The target is a toxin from the bacterial family Nitrobacteraceae, or possibly one domain of it. Its binding site spans helices, strands and loops, mixing hydrophobic patches with charged side chains.

The toxin's sequence: MQSSRLLRPQAREDALEIWQYIAADNETAASALLHRFDRAVQTLATNPFAGRERAELGPGIRSFPVGNYILFYVPAANAVEVVRILHAARDITTEDLG

The starting binder, an antibody Fv with VH and VL chains: VH: QITLKESGPTLVKPTQTLTLTCTFSGFSLSSRYHILSWIRQPPGKALEWLASINGKDKKFYNPSLKSRLTVTKDTSKNQVVLTMTNMDPVDTATYYCARPGVDGYDYWGQGTLVTVSS VL: DIQMTQSPSSLSTSVGDRVTITCRASQDIFSFLAWYQQKPGKAPKLLIYDASSLESGVASRFSGSGSGTDFTFTISSLQPEDVATYFCQQSYDSPWTFGQGTKLEIK

This is the structural model for those sequences.
Amino acid sequence: MQSSRLLRPQAREDALEIWQYIAADNETAASALLHRFDRAVQTLATNPFAGRERAELGPGIRSFPVGNYILFYVPAANAVEVVRILHAARDITTEDLG
Amino acid sequence: QITLKESGPTLVKPTQTLTLTCTFSGFSLSSRYHILSWIRQPPGKALEWLASINGKDKKFYNPSLKSRLTVTKDTSKNQVVLTMTNMDPVDTATYYCARPGVDGYDYWGQGTLVTVSS
Amino acid sequence: DIQMTQSPSSLSTSVGDRVTITCRASQDIFSFLAWYQQKPGKAPKLLIYDASSLESGVASRFSGSGSGTDFTFTISSLQPEDVATYFCQQSYDSPWTFGQGTKLEIK
């Protein structure tokens, strides 16, 4: 709920698409995953540098895994801004974040 | 009900190219979050991720094997195909296709043993 | 790549005993670790995710703990059907890498 305001529009669309994918098999698991994303964003808001630095993907970009997904975000003073939510993959590029 | 089944040759000679097919049902491979992976396990050894493909045709390869691997899909047939070139006896393994769930890989095929020998 | 090292590589013990298997990551993976069971000739089965969360349908005698680089998998009271190879997998950074496994046998 409050964490949705910390997501860029594309990250919110990512979360919806992920929910739809999981919910096709299990709506309870899909909703639980959204709650895990929400808890992770709240944790990062209080500890913005907890994620792994990903300078190769752009200035200030960090990553934080949740299950099989990775939150890409930029820390701010007392907040974070989630740029994308993608499946864990080695070949993530600046194009995937844009 | 989600199912995955590997098919292809069980015996391959050194230097030959291996082609394996994973036939799946119970889900679509249509979005970037729909992932299907190839993972192998040499007898008595650790699992090794080989390649993955998503529903938008983005492909991911293990860097140590990338020059030998190609993964493709045919969504009209519910199939994903792995090609591995220049097979060697050290490539003898059980080859699995697997789908990641929310956590880890929670849907696996039964696996197919591929033996590479002269 | 993140290396995952398990200990011991094999273990022989009795029904009813407590079993402990450890897994060490070559770098901090926080709690992004899974444990799998694999019986001969079968595909792996996910038991534990996020280091300590039990997968649905998995018996409560299985548990996991740890964070950072050191993780422990426990069977509180070994049953005959638990004879298998157990291995960890990190899900913190791609490629997801697996431990070499611990073969568990009954004396």

Numbering runs sequentially along each chain and follows no antibody scheme. Each step tests one or two swaps against the baseline, the best design so far. All structures and binding effects here are computed, and it would take experiments to confirm them.

## Step 1: VH His34

VH His34, in CDR-H1, rests against toxin Tyr21. What does p.His34Ala do to predicted affinity?

It raises it greatly, and this variant becomes the baseline. Alanine still touches Tyr21, while nearby VH Arg32 gains contact with toxin Glu17. The smaller side chain probably lets the loop settle more comfortably against the helix.

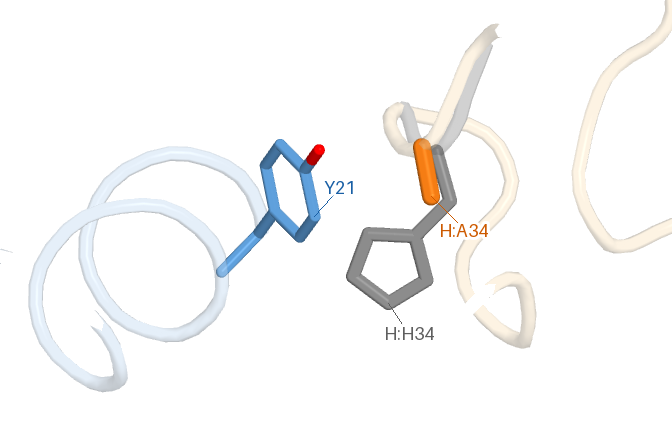
VH p.His34Ala beside toxin Tyr21, with the old side chain in gray, the new one in orange and the toxin in blue. Dashes in these pictures mark polar contacts in a single prediction; a bond that most other predictions lack is treated as absent in the text.

## Step 2: VH Arg32 and Lys58

VH Arg32 forms a salt bridge with toxin Glu17, and VH Lys58 forms one with toxin Asp96. Each also sits near a like charge, toxin Arg84 and Arg90 respectively. If a variant with p.Arg32Tyr and p.Lys58Trp were built, would it beat the baseline?

Probably not; it is predicted to fall far short, so neither swap stays. No reliable bound structure emerges. Trading salt bridges for bulky rings may cost more than removing the repulsion saves, though either swap could be responsible.

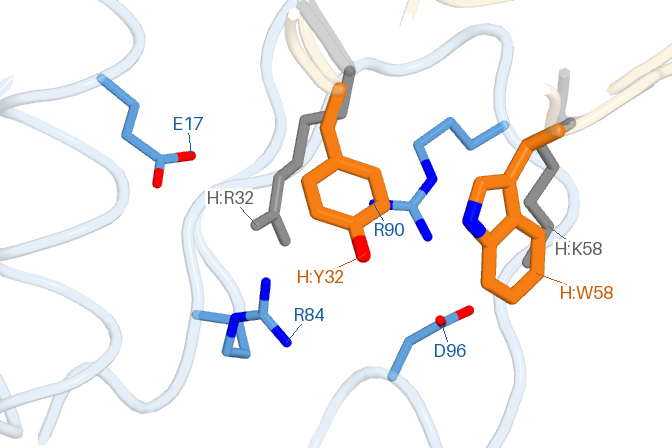
VH p.Arg32Tyr and p.Lys58Trp with toxin Glu17, Arg84, Arg90 and Asp96.

## Step 3: VL Asp93

In CDR-L3, VL Asp93 makes a salt bridge with toxin Arg52. How would binding shift with p.Asp93Glu?

Predicted binding hardly moves, and aspartate stays. Glutamate keeps the bridge and adds some packing against Arg52, whose flexible side chain seems to accommodate either length of acid.

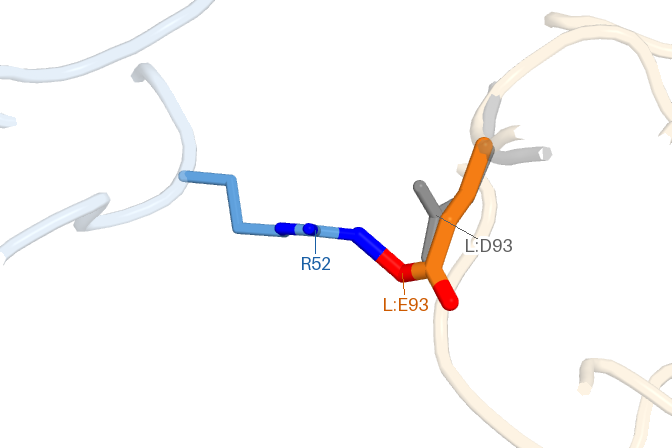
VL p.Asp93Glu beside toxin Arg52.

## Step 4: VH Phe60

VH Phe60, in CDR-H2, lies against toxin Arg90. What does p.Phe60Trp do to computed affinity?

It leaves it about the same, so the baseline holds. Tryptophan leans on toxin Ala89 instead, and VL Trp96 loses its contact there. Meanwhile, VL Ser94 picks up packing with Arg90 and a hydrogen bond to its backbone. The gains and losses appear to cancel.

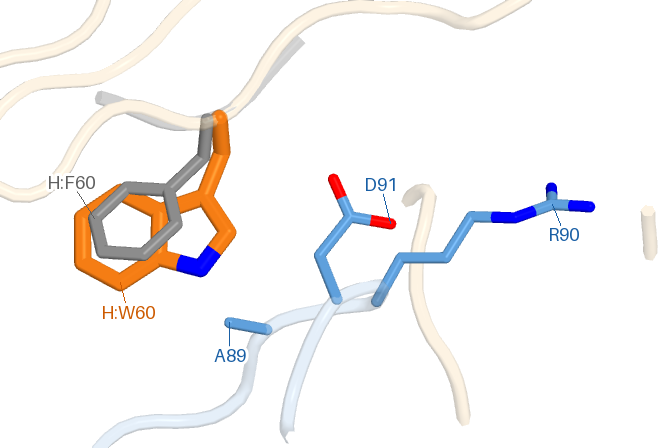
VH p.Phe60Trp with toxin Ala89, Arg90 and Asp91.

## Step 5: VH Asp103 and VL Tyr92

VH Asp103, in CDR-H3, forms a salt bridge with toxin Arg36, while VL Tyr92 touches toxin Arg52 and Pro65. Would a variant carrying VH p.Asp103Gly and VL p.Tyr92Arg outdo the baseline?

Probably not; its predicted binding is far weaker, and the pair is dropped. The bound structure is too uncertain to show new contacts. Glycine cannot make the salt bridge, and arginine may repel Arg52, but this step cannot separate those effects.

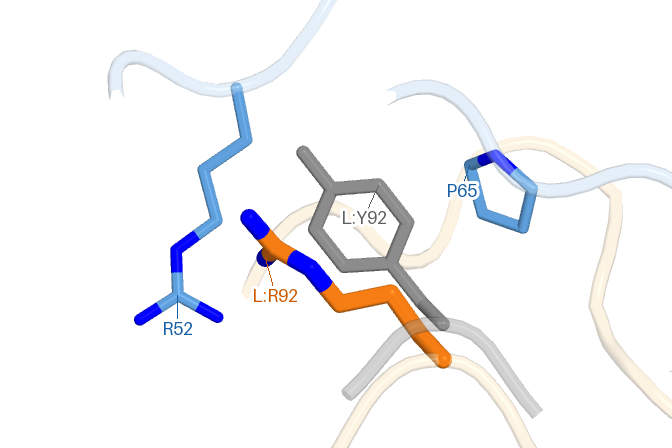
VL p.Tyr92Arg, overlaid on the baseline's pose, with toxin Arg52 and Pro65.

## Step 6: VH Asn54

VH Asn54, in CDR-H2, has no lasting contact with the toxin. How would binding change if the antibody took on p.Asn54Asp?

It is predicted to strengthen, and the swap joins VH p.His34Ala in the baseline. Aspartate forms a salt bridge with toxin Arg90. Because the old and new side chains have nearly the same shape, the added negative charge is the likely cause.

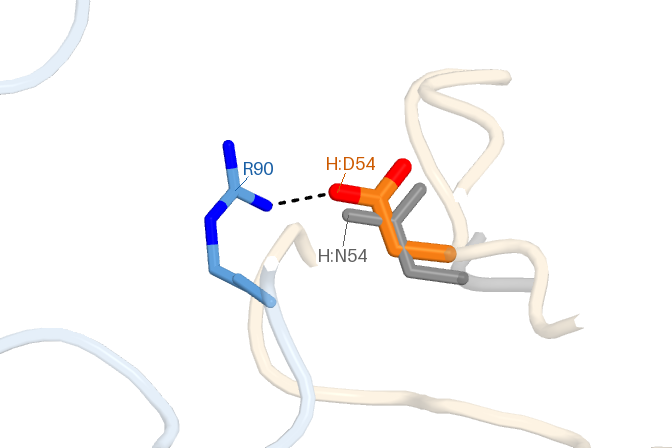
VH p.Asn54Asp beside toxin Arg90.

## Step 7: VH Phe27 and Pro100

VH Phe27, in CDR-H1, only grazes toxin Tyr21 and Asp25. VH Pro100, in CDR-H3, sits against toxin His87. What do p.Phe27Tyr and p.Pro100Glu together do to predicted affinity?

They lower it, and neither is kept. Tyrosine now packs against Tyr21, and glutamate both touches and hydrogen-bonds to His87, so the contacts do not explain the loss. Giving up proline's rigidity or partly burying a charge might contribute.

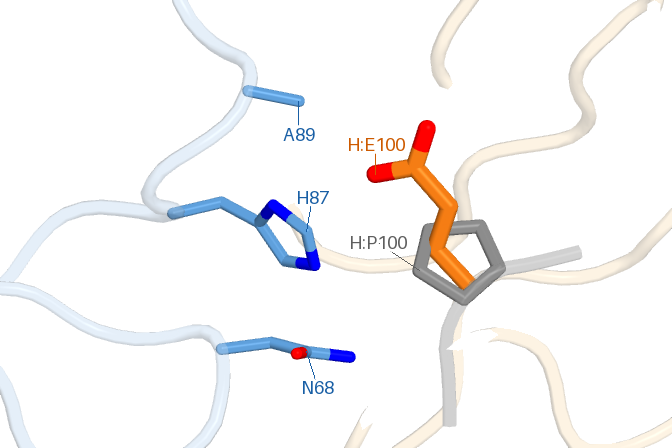
VH p.Pro100Glu with toxin Asn68, His87 and Ala89.

## Step 8: VH Val102

VH Val102, in CDR-H3, nestles against toxin Ile22 and Leu33 while its backbone hydrogen-bonds to toxin Asn68. Would a p.Val102Tyr variant bind better than the baseline?

Probably not; it is computed to bind far more weakly, so valine stays. Tyrosine keeps Ile22 and reaches toxin Ala29, but loses Leu33 and some of the bonding to Asn68. Its large, polar-tipped ring probably fits this hydrophobic patch poorly.

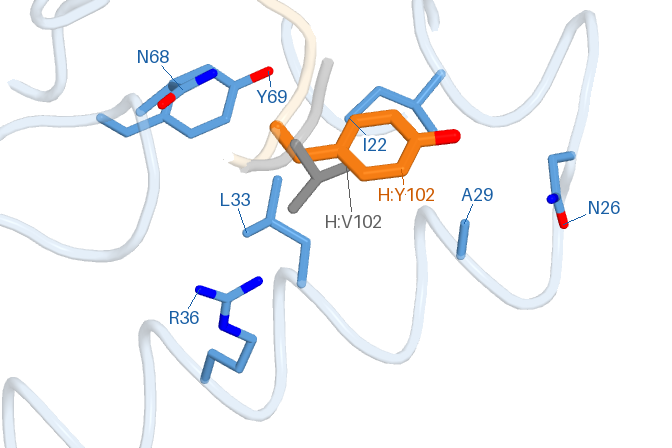
VH p.Val102Tyr with toxin residues including Ile22, Ala29, Leu33 and Asn68.

## Step 9: VH Asp103

VH Asp103 pairs its negative charge with toxin Arg36. How would binding respond to p.Asp103Ala alone?

It is expected to weaken, and the baseline stands. Alanine loses the salt bridge and merely brushes toxin Asn68. With no other swap involved, the missing charge pair is the simplest explanation.

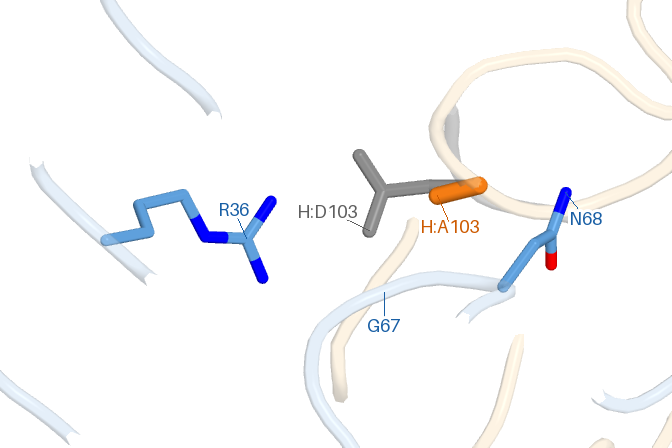
VH p.Asp103Ala with toxin Arg36, Gly67 and Asn68.

## Step 10: VH Val102 and VL Asp93

VH Val102 contacts toxin Ile22, Leu33 and Asn68, and VL Asp93 bridges to toxin Arg52. What do VH p.Val102Ile and VL p.Asp93Gly do to modelled affinity?

They leave it roughly unchanged and are not carried forward. Isoleucine keeps Ile22 and Leu33 and adds toxin Ala29, while glycine gives up the salt bridge. Both swaps may be harmless, or a gain may offset a loss. Isoleucine also sheds the same Asn68 bond that tyrosine does, which suggests that tyrosine's trouble lies in side-chain fit.

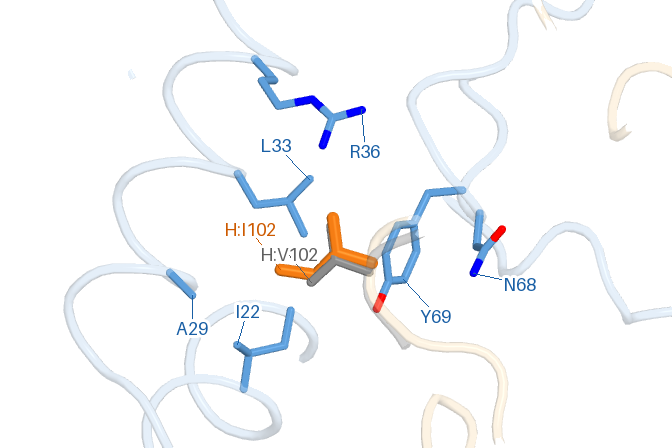
VH p.Val102Ile with toxin residues including Ile22, Ala29, Leu33 and Asn68.

## Step 11: VL Phe32 and Ser91

VL Phe32, in CDR-L1, rests on toxin Pro65, while VL Ser91, in CDR-L3, has no consistent partner on the toxin. Would a variant with p.Phe32Leu and p.Ser91Asn beat the baseline?

Most likely, yes. Predicted binding improves, and both swaps enter the baseline. Leucine touches toxin Gly67 as well as Pro65, and asparagine hydrogen-bonds to the Gly67 backbone and to toxin Asn68. This closer fit apparently outweighs the salt bridges lost between VH Lys58 and toxin Asp96 and between VL Asp50 and toxin Arg36. Neither swap can be credited alone.

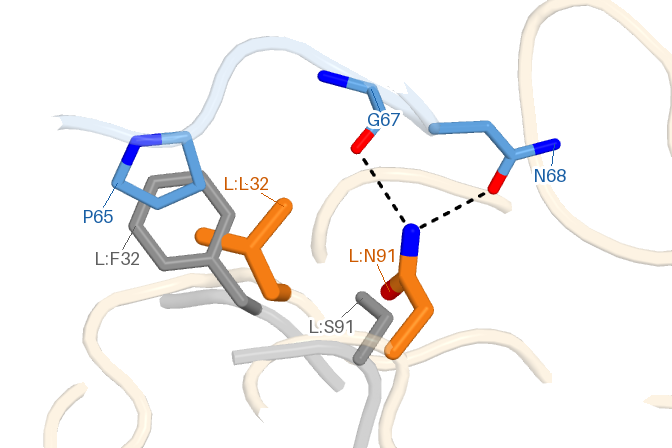
VL p.Phe32Leu and p.Ser91Asn with toxin Pro65, Gly67 and Asn68.

## Step 12: VH Phe60 again

VH Phe60 now lies across toxin Arg90 and Asp91. How would binding shift with p.Phe60Ile?

It is predicted to weaken, so phenylalanine remains. Isoleucine keeps only Asp91, and VH Arg32 loses its backbone hydrogen bond to Arg90, although VH Lys58 regains its bridge to toxin Asp96. Since tryptophan is tolerated here, the position seems to prefer a broad aromatic face.

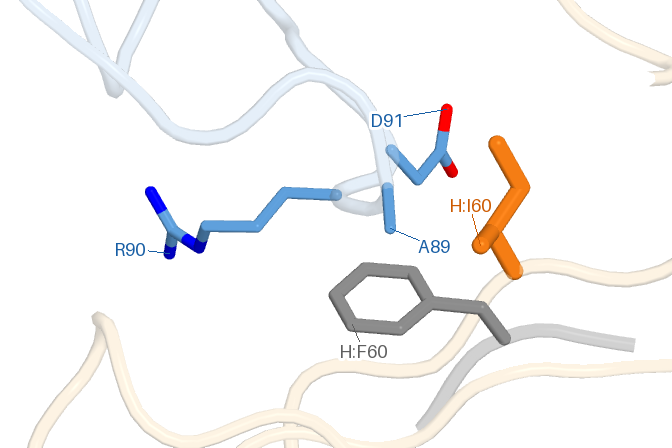
VH p.Phe60Ile with toxin Ala89, Arg90 and Asp91.

## Step 13: VH Asp103 again

VH Asp103 still holds its salt bridge to toxin Arg36. What does p.Asp103Leu do to predicted affinity?

It lowers it sharply, and aspartate stays. Leucine only skims toxin Arg36, Gly67 and Asn68, and the return of the bridge from VL Asp50 to Arg36 does not compensate. Like alanine, leucine removes the charge, and it probably adds the cost of greasy bulk in a polar spot.

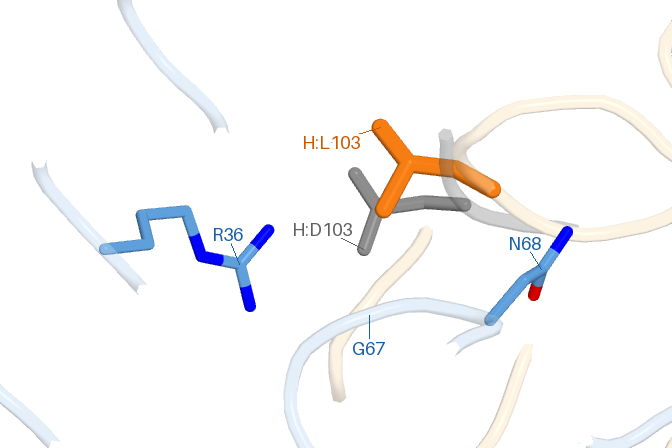
VH p.Asp103Leu with toxin Arg36, Gly67 and Asn68.

## Step 14: VH Tyr33

VH Tyr33, in CDR-H1, is tucked among toxin Glu17, Ile18, Tyr69, Ile85 and Leu86, and hydrogen-bonds to toxin Asp14 and the Ile85 backbone. Would a p.Tyr33Phe variant surpass the baseline?

Probably not; they are predicted to be about even, and tyrosine is retained. Phenylalanine loses those hydrogen bonds but preserves most of the packing. VH Arg32 gains a salt bridge to Asp14, while VH Ser31 and VH Arg99 lose hydrogen bonds to the toxin. The ring appears to matter more than its hydroxyl.

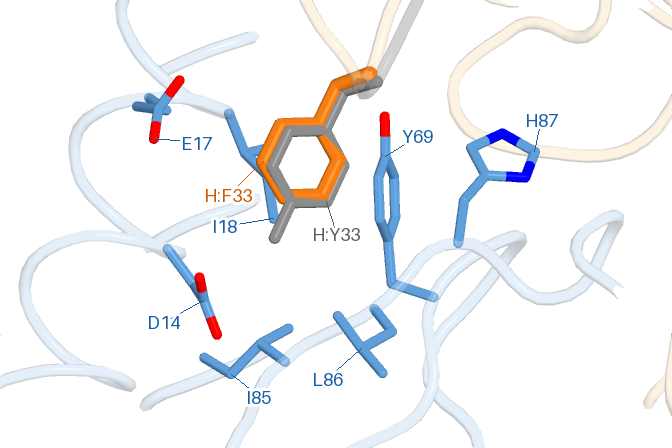
VH p.Tyr33Phe with toxin residues including Asp14, Glu17, Ile18, Tyr69, Ile85 and Leu86.

## Step 15: VH Ile35 and VL Asp93

VH Ile35, in CDR-H1, presses on toxin His87, and VL Asp93 pairs with toxin Arg52. How would binding change with VH p.Ile35His and VL p.Asp93Lys?

It is computed to weaken greatly, and both swaps are set aside. Histidine touches His87 and toxin Ala89, lysine puts a positive charge beside Arg52, and VH Arg32 loses its backbone bond to toxin Arg90. Repulsion is a plausible cause, but the polar histidine ring could also be at fault.

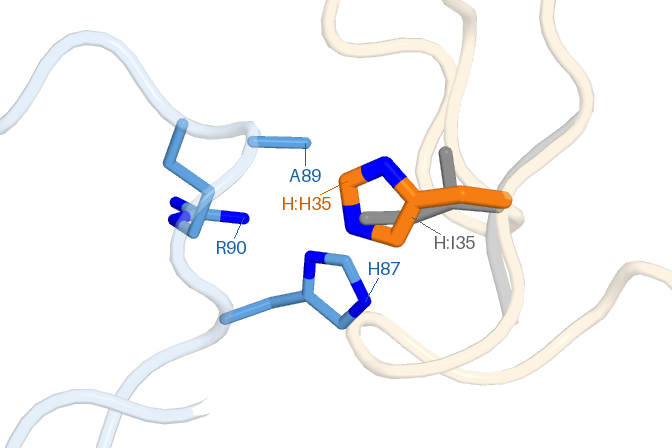
VH p.Ile35His with toxin His87, Ala89 and Arg90.

## Step 16: VL Glu55

VL Glu55, in CDR-L2, makes no regular contact with the toxin. What does p.Glu55Gln do to expected affinity?

It leaves it essentially unchanged, and the baseline holds. Glutamine finds no partner on the toxin either, so this position is probably too distant for its charge to matter.

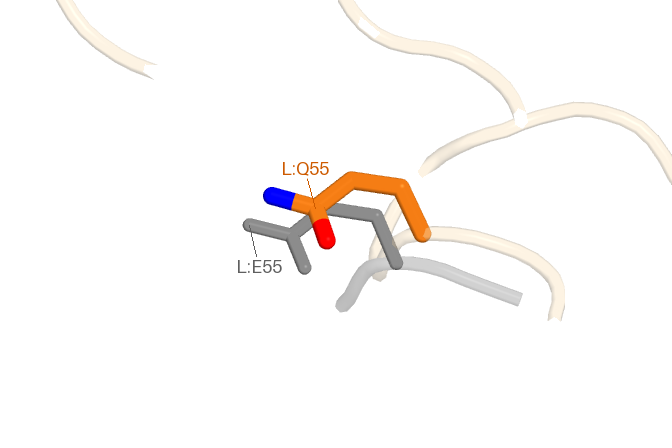
VL p.Glu55Gln, with no toxin residue near enough to be drawn.

## The resulting design

The best design overall comes from step 11 and carries VH p.His34Ala, VH p.Asn54Asp, VL p.Phe32Leu and VL p.Ser91Asn. It is predicted to bind far better than the starting antibody, and its interface is modelled with confidence.

Its sequence: VH: QITLKESGPTLVKPTQTLTLTCTFSGFSLSSRYAILSWIRQPPGKALEWLASIDGKDKKFYNPSLKSRLTVTKDTSKNQVVLTMTNMDPVDTATYYCARPGVDGYDYWGQGTLVTVSS VL: DIQMTQSPSSLSTSVGDRVTITCRASQDIFSLLAWYQQKPGKAPKLLIYDASSLESGVASRFSGSGSGTDFTFTISSLQPEDVATYFCQQNYDSPWTFGQGTKLEIK

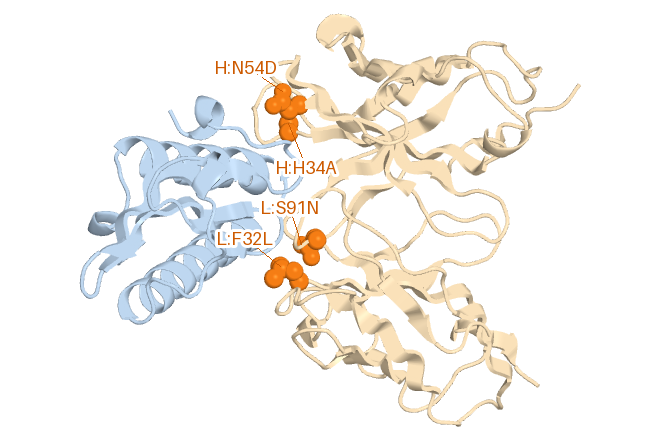
The whole final complex, with the toxin in pale blue, the antibody in pale orange and the side chains that differ from the start as orange spheres.

## What this toxin wants from a binder

The predictions favor acids facing the toxin's arginines, most clearly VH Asp103 opposite Arg36 and VH Asp54 opposite Arg90. VL position 93, opposite toxin Arg52, is more forgiving: either acid serves, and glycine is tolerated alongside VH Ile102.

For packing, they favor a small residue at VH 34 against toxin Tyr21, and a branched aliphatic one at VH 102 against toxin Ile22 and Leu33. Aromatic rings suit VH 33, by toxin Ile18, Tyr69 and Leu86, and VH 60, by the toxin's Arg90 loop. VL Leu32 and VL Asn91 together suit the toxin's stretch from Pro65 to Asn68, where the CDR-H3 backbone also makes hydrogen bonds.

The swaps to avoid, by these predictions, are nonpolar replacements at VH 103, bulky rings at VH 34 or 102, and isoleucine at VH 60. Evidence from paired swaps is less certain, but it favors keeping VH Arg32 and VH Lys58, leaving VH Ile35 and VH Pro100 against toxin His87, and placing no positive charge near toxin Arg52.